# Mutating a minibinder against a Tardiphaga putative sensory transduction regulator

The target is a putative sensory transduction regulator from unclassified Tardiphaga, possibly a single domain of it.

Target sequence: MSDTVLNSFTLESLRDLLQTVGYRVEIVSNADMPVLRSSTAGFAFDIRPGNRLANEDGGYVDFTFSAWLNIEGELPLDVVNRWNALRRFGRLQVVPGYLAMTMDVSFIGGVMPNHVRAQVEIWDHLVQALVPYLREELQKLDTAKTVDAPVVESEAQAPLEPRAAAEARVA

Starting minibinder: MPDDYFRGGSLLERLLYGLLEQLEYNLEEFLEEIEEYARKAEESDDPEEREIALRIYERAKKNYEEGLELYEELERERRRRRRR

The predicted pose of the binder on its target:
């Protein structure tokens, strides 16, 4: 099993592989195209097929994991940018009506089955981290709004100048 | 389960509302999944299929427990903010 290089997946073969890891995966048909649907950490996610290998029929060579949170109103871009700066592999973006997190996975060149399993585990950790991150960040914004203008204090926090960067030029 | 609508509230309150709606729907699906895969694990004649069904069952239980814990936590937070 782990010795076989996999160059592409159908929805069915990717579903079957993920099920051996213990994910319940369904193929969900919709108006546009079928996707895989699964869940982790209390939230559903889709795995959307991408490109086909030019010399293969029936299989896809990349997929996009996608989860969304229903958020009415726009998150401050600083919150989104900070997540993207702190986390690798996935990307967070605001779209109309919701917040989307995606992770693209490519099989171009061939992969071992364990590579696919590792990708799902990375995705799982990202989903588990997202909601706690958002609650914490938005709580900070809520608290700052409540404490609007109590005292003029910001001067005491001298910004950290990147001295290390300036000194590194001499070395 | 959340019967409030908070379209005019803070961004955090809107996040809580959206998450509670998603979790409510997802929790129903997880219960169905648990029941389905418990049955499949009991009924399959193939040892490999039984093992896979059992793994899915265990992960579905974990998913439900984590989702339920999160739901209850968010609901308590929402109630605290409403009582203020």
């Amino acid at each position: 099993m782990s010795d076989t290089v996999l160059n592409s997946f159908t929805l069915e073969s990717l579903r079957d592989l993920l099920q051996t890891v213990g994910y319940r995966v369904e193929i969900v048909s919709n108006a546009d195209m079928p996707v895989l649907r699964s869940s982790t950490a209390g939230f559903a996610f889709d795995i959307r097929p991408g490109n086909r290998l030019a010399n293969e029929d029936g299989g896809y060579v990349d997929f996009t994991f996608s989860a969304w949170l229903n958020i009415e109103g726009e998150l401050p871009l600083d919150v989104v940018n900070r997540w993207n700066a702190l986390r690798r592999f996935g990307r967070l973006q605001v779209v109309p009506g919701y917040l989307a997190m995606t992770m693209d996975v490519s099989f171009i060149g061939g992969v071992m089955p364990n590579h696919v399993r590792a990708q799902v585990e990375i995705w799982d950790h990202l989903v588990q981290a997202l909601v706690p991150y958002l609650r914490e960040e938005l709580q900070k914004l809520d608290t700052a709004k409540t404490v609007d203008a109590p005292v003029v204090e910001s001067e005491a926090q001298a910004p950290l100048e990147p001295r290390a960067a300036a000194e590194a030029r001499v070395a | 389960m959340p019967d409030d609508y908070f379209r005019g509230g803070s961004l955090l309150e809107r996040l809580l509302y959206g998450l509670l709606e998603q979790l409510e729907y997802n929790l129903e699906e997880f219960l169905e999944e648990i029941e389905e895969y418990a049955r499949k694990a009991e009924e399959s004649d193939d040892p490999e299929e039984r093992e896979i069904a059992l793994r899915i069952y265990e992960r579905a239980k974990k998913n439900y427990e984590e989702g339920l814990e999160l739901y209850e936590e968010l609901e308590r937070e929402r109630r605290r903010r409403r009582r203020r």

All structures and binding effects described here were computed, not measured.

## Helix 2 and the surface around target Phe43

The first design made the mutation Gln22→Ile in binder helix 2, where glutamine lay against target Phe43 and hydrogen-bonded to the backbone of target Trp68 and Asn70. Predicted affinity fell. Isoleucine still met Phe43, but its side chain cannot form hydrogen bonds, which probably explains the loss.

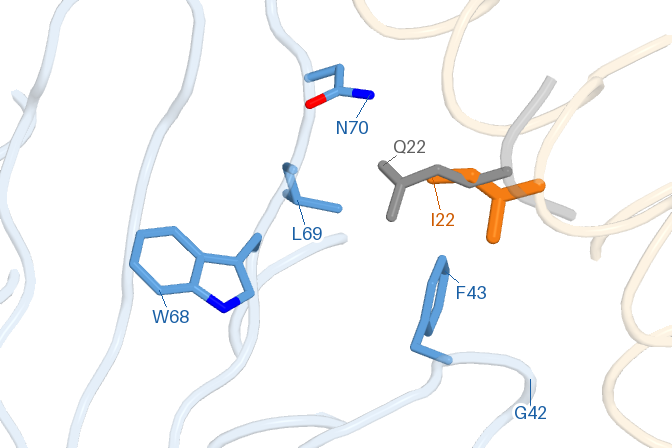
Gln22→Ile near target Phe43, Trp68 and Asn70, with the old side chain gray, the new one orange and target residues blue. Throughout, dashed lines are the polar contacts of just the one model drawn; the description keeps to bonds found in a majority of the models.

Next, Leu23→His replaced a leucine resting on target Gly42 and Phe43. The result was a steep fall in predicted affinity. Histidine kept only Phe43 and the binder shifted, suggesting that a polar ring fits this hydrophobic spot poorly.

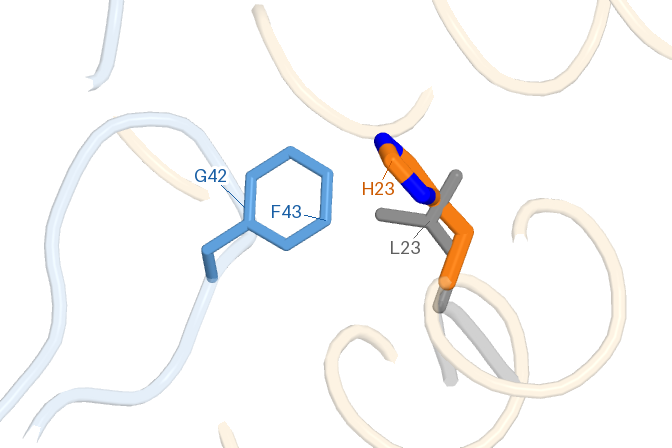
Leu23→His beside target Gly42 and Phe43.

## Both faces of the helix pair

Leu15→Phe/Phe30→Lys/Arg59→Asp/Asn63→Gly altered helices 2 and 3. Leu15 had nestled among target Ile71, Leu134 and Leu138, and Phe30 against target Ser39 and Gly42. Arg59 had bonded to target Tyr23 and Asp124, and Asn63 to the target's Ser39–Gly42 stretch. Predicted affinity fell sharply. In a shifted pose, Phe15 traded Ile71 for target Leu69, Lys30 hydrogen-bonded to Ser39, Asp59 touched only target Gly22, and Gly63 held nothing. The lost polar bonds may have mattered, but no mutation was isolated.

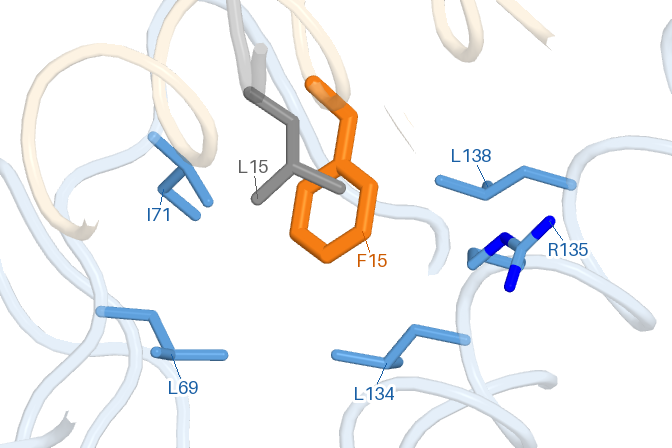
Leu15→Phe among target Leu69, Ile71, Leu134 and Leu138.

In Asn26→Asp/Glu29→His/Tyr37→Phe/Leu70→Ile, the outgoing Asn26 had hydrogen-bonded to the target Gly42 backbone, Tyr37 had leaned on target Arg24, and Leu70 on target Phe43; Glu29 had no partner. This design lowered predicted affinity. Phe37 kept its contact and His29 made none, while Asp26 and Ile70 only grazed the target. Aspartate cannot donate a hydrogen bond as asparagine does, which may have contributed.

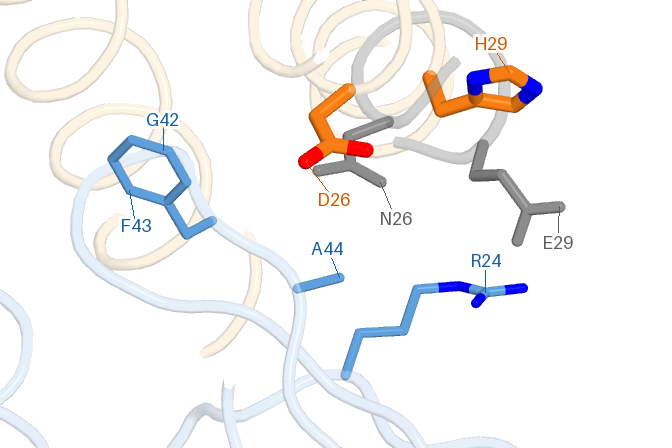
Asn26→Asp and Glu29→His with target Arg24, Gly42, Phe43 and Ala44.

Gly67→Ile added bulk in helix 3, where glycine had just brushed target Gly42. Predicted affinity took a large fall. Isoleucine found no lasting contact, the binder moved, and its Leu15, Gln22 and Leu23 lost interactions. The close approach here probably leaves no room for a branched side chain.

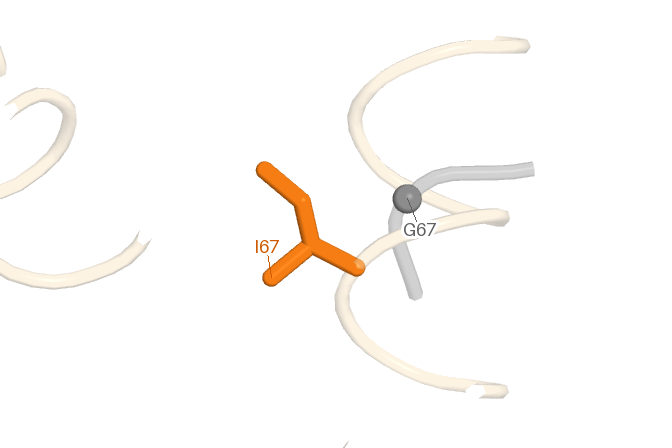
Gly67→Ile, with the old binder overlaid on the new pose.

Tyr17→Met/Leu19→Ile/Arg59→Val/Asn63→Ser revisited Arg59 and Asn63, with their polar bonds, and changed Leu19, which touched target Phe43, Leu69 and Val131, along with the unengaged Tyr17. Predicted affinity held about steady, although the pose shifted. Met17 stayed free, Ile19 retained Phe43 and Val131, Val59 met target Gly22, and Ser63 hydrogen-bonded to the target Ala41 backbone. Arginine thus seemed dispensable at 59, and a small polar residue workable at 63.

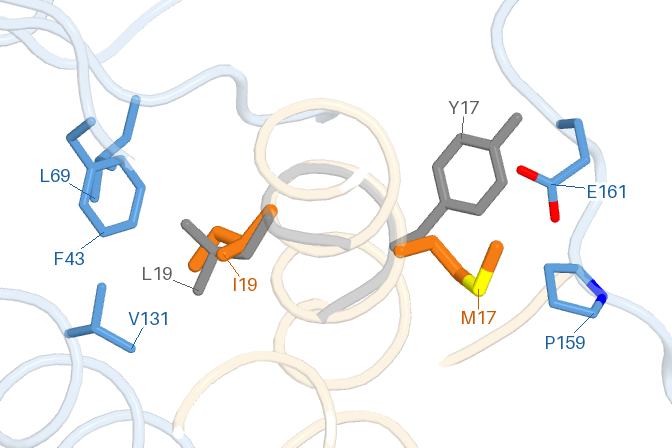
Leu19→Ile and Tyr17→Met, overlaid on the new pose, with target Phe43, Leu69 and Val131.

## Charged edges and their neighbors

Arg7→Tyr/Glu29→Gln/Glu33→Asp/Asn63→Leu replaced the salt-bridge partners of target Glu72 (Arg7) and Arg24 (Glu33), plus the free Glu29 and the hydrogen-bonding Asn63. Predicted affinity fell heavily, and the binder could not be placed reliably. With no contacts to read, this design alone could not identify the cause.

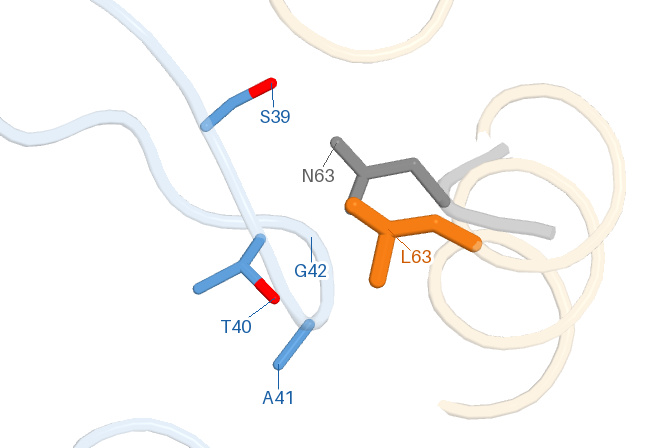
Asn63→Leu, overlaid on the earlier pose, beside target Ser39, Thr40, Ala41 and Gly42.

Arg7→Glu, on its own, reversed the helix 1 charge that paired with target Glu72. There was little change in predicted affinity. Glu7 made no stable contact, so this peripheral salt bridge apparently contributed little.

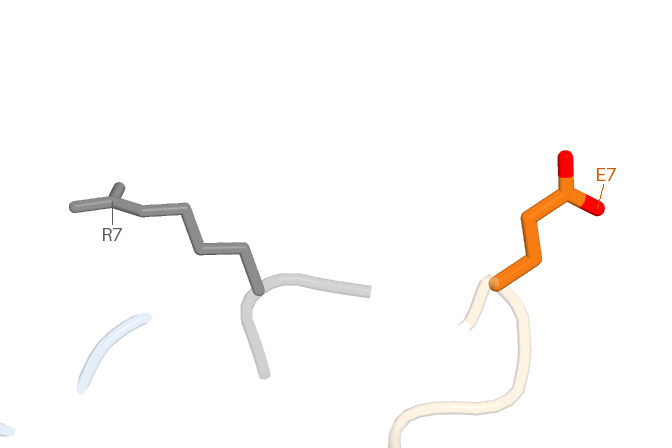
Arg7→Glu, with the old binder overlaid on the new pose.

Leu74→Ala shortened a helix 3 residue that pressed against target Arg135. Predicted affinity rose, and this design became the current lead. Alanine scarcely reached Arg135. Elsewhere, binder Glu36 paired with target Arg24 and binder Glu66 met target Ala41, while the salt bridges of binder Arg59 and Glu77 disappeared. Less bulk may have let the helices settle, though the contacts do not clearly explain the gain.

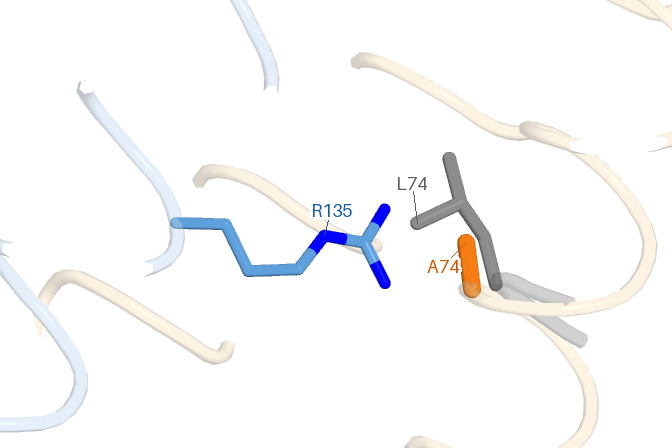
Leu74→Ala next to target Arg135.

Built on that lead, Asn26→Phe/Arg55→Ser/Glu66→Phe/Ala74→Asp changed the hydrogen-bond donors to the backbone of target Gly42 (Asn26) and Thr20 (Arg55), and the residues beside target Ala41 (Glu66) and Arg135 (Ala74). A large fall in predicted affinity followed. Phe26 spread over target Gly42–Ala44, Phe66 reached target Gln128, and Asp74 formed a salt bridge with Arg135. However, both backbone bonds vanished and the pose shifted, loosening binder Asn63. The new contacts apparently could not compensate.

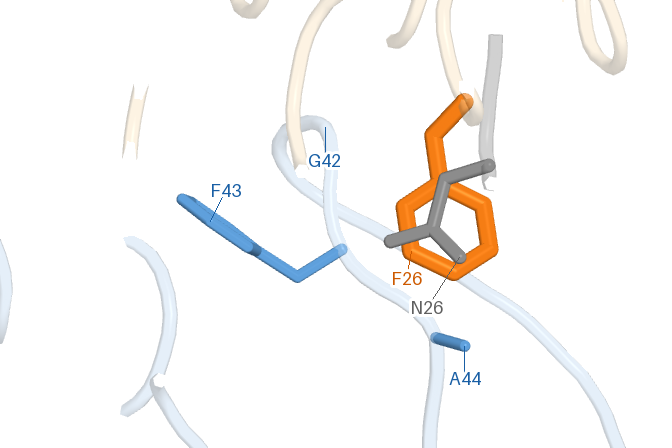
Asn26→Phe against target Gly42, Phe43 and Ala44.

## The start of helix 2 and the target's Ser39–Gly42 stretch

Leu15→Ile reshaped a side chain that, in the current lead, touched target Ile71, Leu134, Arg135 and Leu138. Predicted affinity fell. Isoleucine retained only Ile71 and Leu138, suggesting that branching closer to the backbone shortened its reach into this pocket.

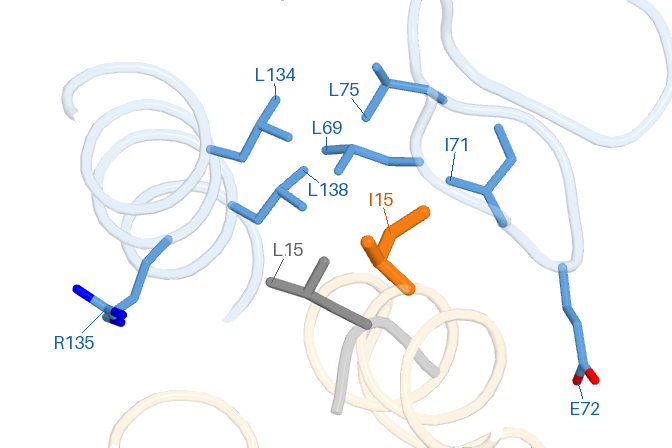
Leu15→Ile among target Ile71, Leu134, Arg135 and Leu138.

Tyr17→Arg put a charge where tyrosine had no steady target partner. Predicted affinity stayed much the same. Arginine found no partner either, consistent with an exposed, tolerant position.

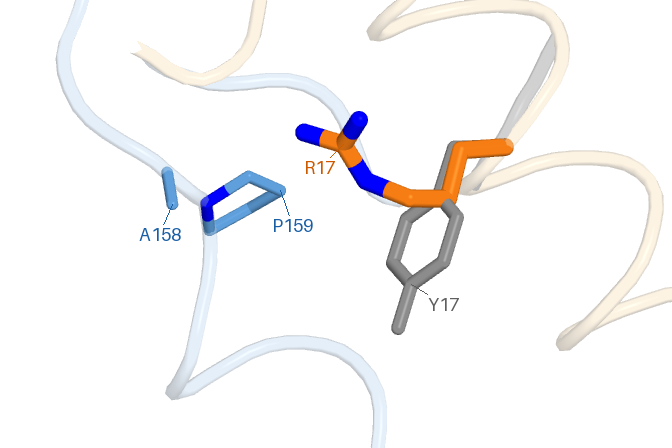
Tyr17→Arg, overlaid on the new pose, with target Ala158 and Pro159.

Asn63→Leu was then tried alone, replacing the amide that hydrogen-bonded to target Ser39 and the backbone of Ala41 and Gly42. Predicted affinity plunged, and no reliable binding position emerged. Leucine is similar in size but cannot satisfy those polar groups, as serine partly had. This mutation could therefore account for the earlier fall in the design that included it.

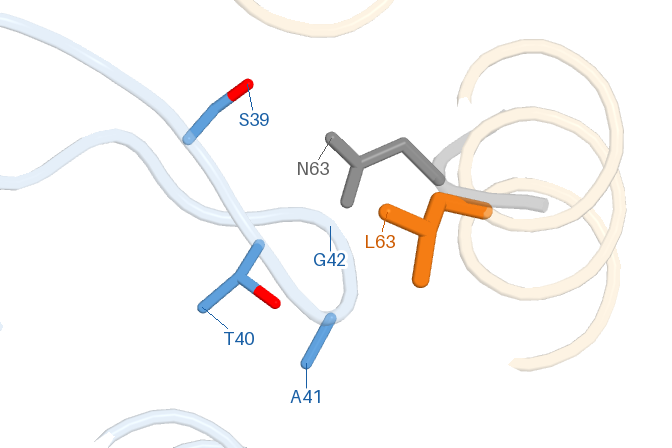
Asn63→Leu, overlaid on the earlier pose, facing target Ser39, Thr40, Ala41 and Gly42.

Leu11→Ile swapped isomers at a position lying against target Pro76 and Leu138. It left predicted affinity essentially unchanged. Isoleucine kept both contacts, so this site seemed less particular about shape.

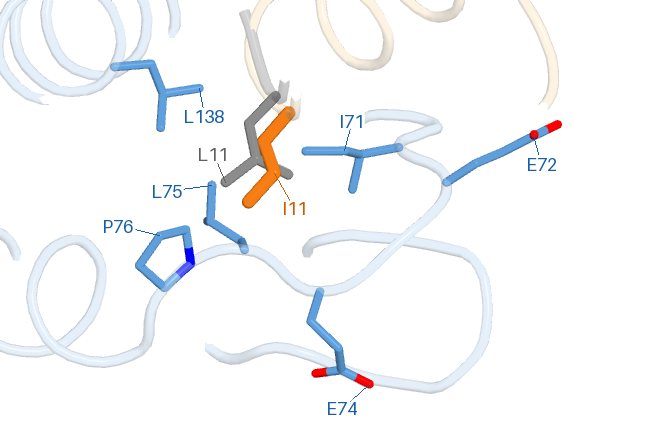
Leu11→Ile near target Pro76 and Leu138.

Leu15→Val/Glu33→Gly/Glu66→Phe/Arg81→His changed the pocket leucine, the residues touching target Arg24 (Glu33) and Ala41 (Glu66), and Arg81, which formed a salt bridge with target Asp142. Predicted affinity was roughly level. Val15 kept only target Ile71 and Leu138, Gly33 hardly reached Arg24, and His81 disengaged. Phe66 added target Gln128, and binder Leu19, Gln22 and Phe30 gained contacts, perhaps offsetting the shorter side chain at 15.

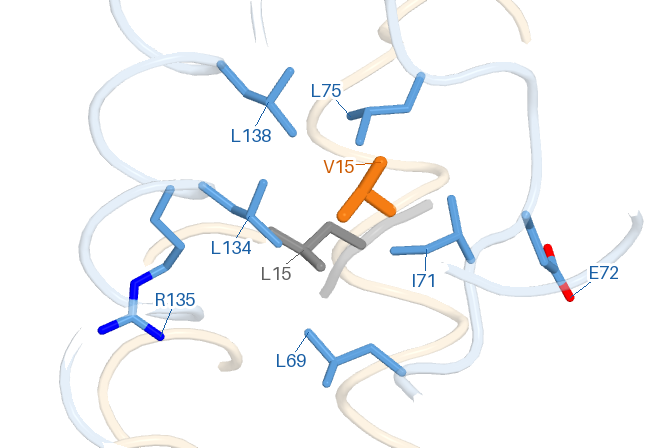
Leu15→Val among target Ile71, Leu134, Arg135 and Leu138.

## The target loops around Asn70 and Gly22

Tyr17→Arg/Gly18→Thr/Arg55→Lys/Arg59→Asn altered both long helices. Tyr17 had been free and Gly18 had only skimmed target Asn70. Arg55 had hydrogen-bonded to the target Thr20 backbone, and Arg59 had engaged target Gly22 and Tyr23. Predicted affinity rose, making this the current lead. Thr18 fitted against target Leu69, Asn70 and Ile71 and hydrogen-bonded to the Asn70 backbone. Arg17 now paired with target Glu72, Lys55 preserved the Thr20 bond, and Asn59 bonded to the Gly22 backbone. Threonine filling a gap is a plausible contributor, but only Arg17 had been tested alone, with no clear effect.

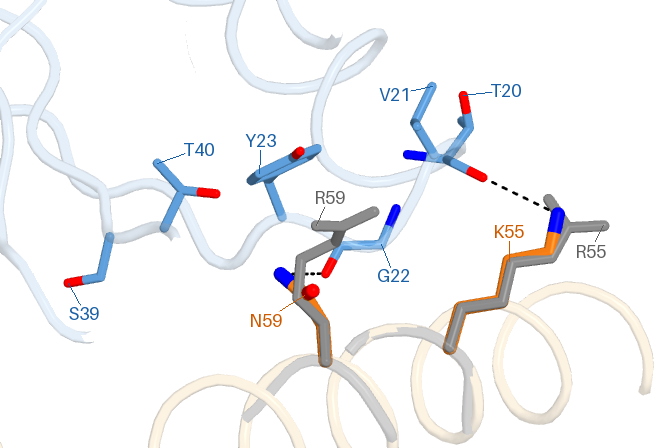
Arg59→Asn and Arg55→Lys beside target Thr20, Gly22 and Tyr23.

From there, Arg14→Pro/Leu19→Met/Ile56→Val/Asn59→Val replaced residues touching target Glu72 (Arg14), Phe43 and Val131 (Leu19), Gln19, Gly22 and Arg24 (Ile56), and the Gly22 backbone (Asn59). Predicted affinity fell steeply, and no dependable arrangement of the complex was found. Proline may have distorted helix 2, while valine at 59 had been tolerated in another combination, but the cause was not isolated.

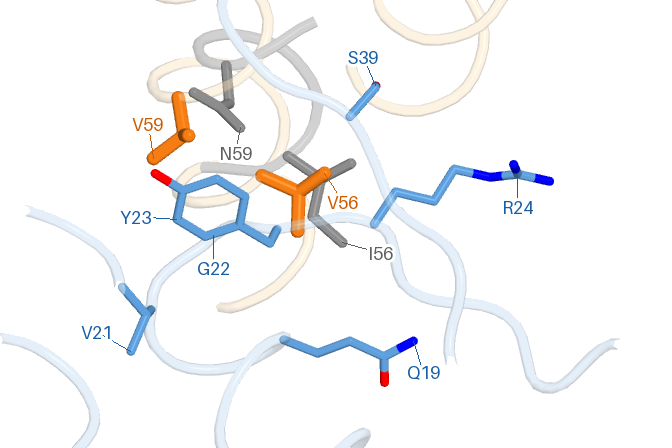
Ile56→Val and Asn59→Val near target Gln19, Gly22 and Arg24.

## What this target wants from a binder

The best design overall carried Tyr17→Arg/Gly18→Thr/Arg55→Lys/Arg59→Asn/Leu74→Ala. Its predicted affinity was far above that of the starting design, and its interface was modelled with confidence.

Final minibinder: MPDDYFRGGSLLERLLRTLLEQLEYNLEEFLEEIEEYARKAEESDDPEEREIALKIYENAKKNYEEGLELYEEAERERRRRRRR

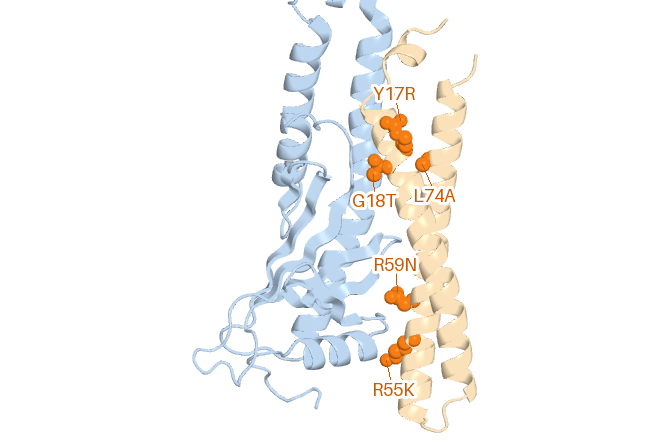
The final complex, with the target pale blue, the binder pale orange and the mutated side chains as orange spheres.

The predictions favor a hydrophobic stripe along binder helix 2: leucine or isoleucine at 11, Leu15 in the target's Ile71/Leu134/Leu138 pocket, and Leu19 and Leu23 against target Phe43. Around it, they favor neutral polar side chains that hydrogen-bond to the target backbone. Binder Gln22 and Asn63 have the clearest support, while Thr18, Asn26 and Asn59, like the charged Lys55, were assessed only in combinations. Small residues are preferred at binder positions 67 and 74.

The changes to avoid are hydrophobic replacements for binder Gln22 or Asn63, histidine at 23, bulk at 67, isoleucine alone at 15, and probably proline within helix 2. Peripheral salt bridges appear to matter less to predicted affinity than close fit and backbone hydrogen bonds.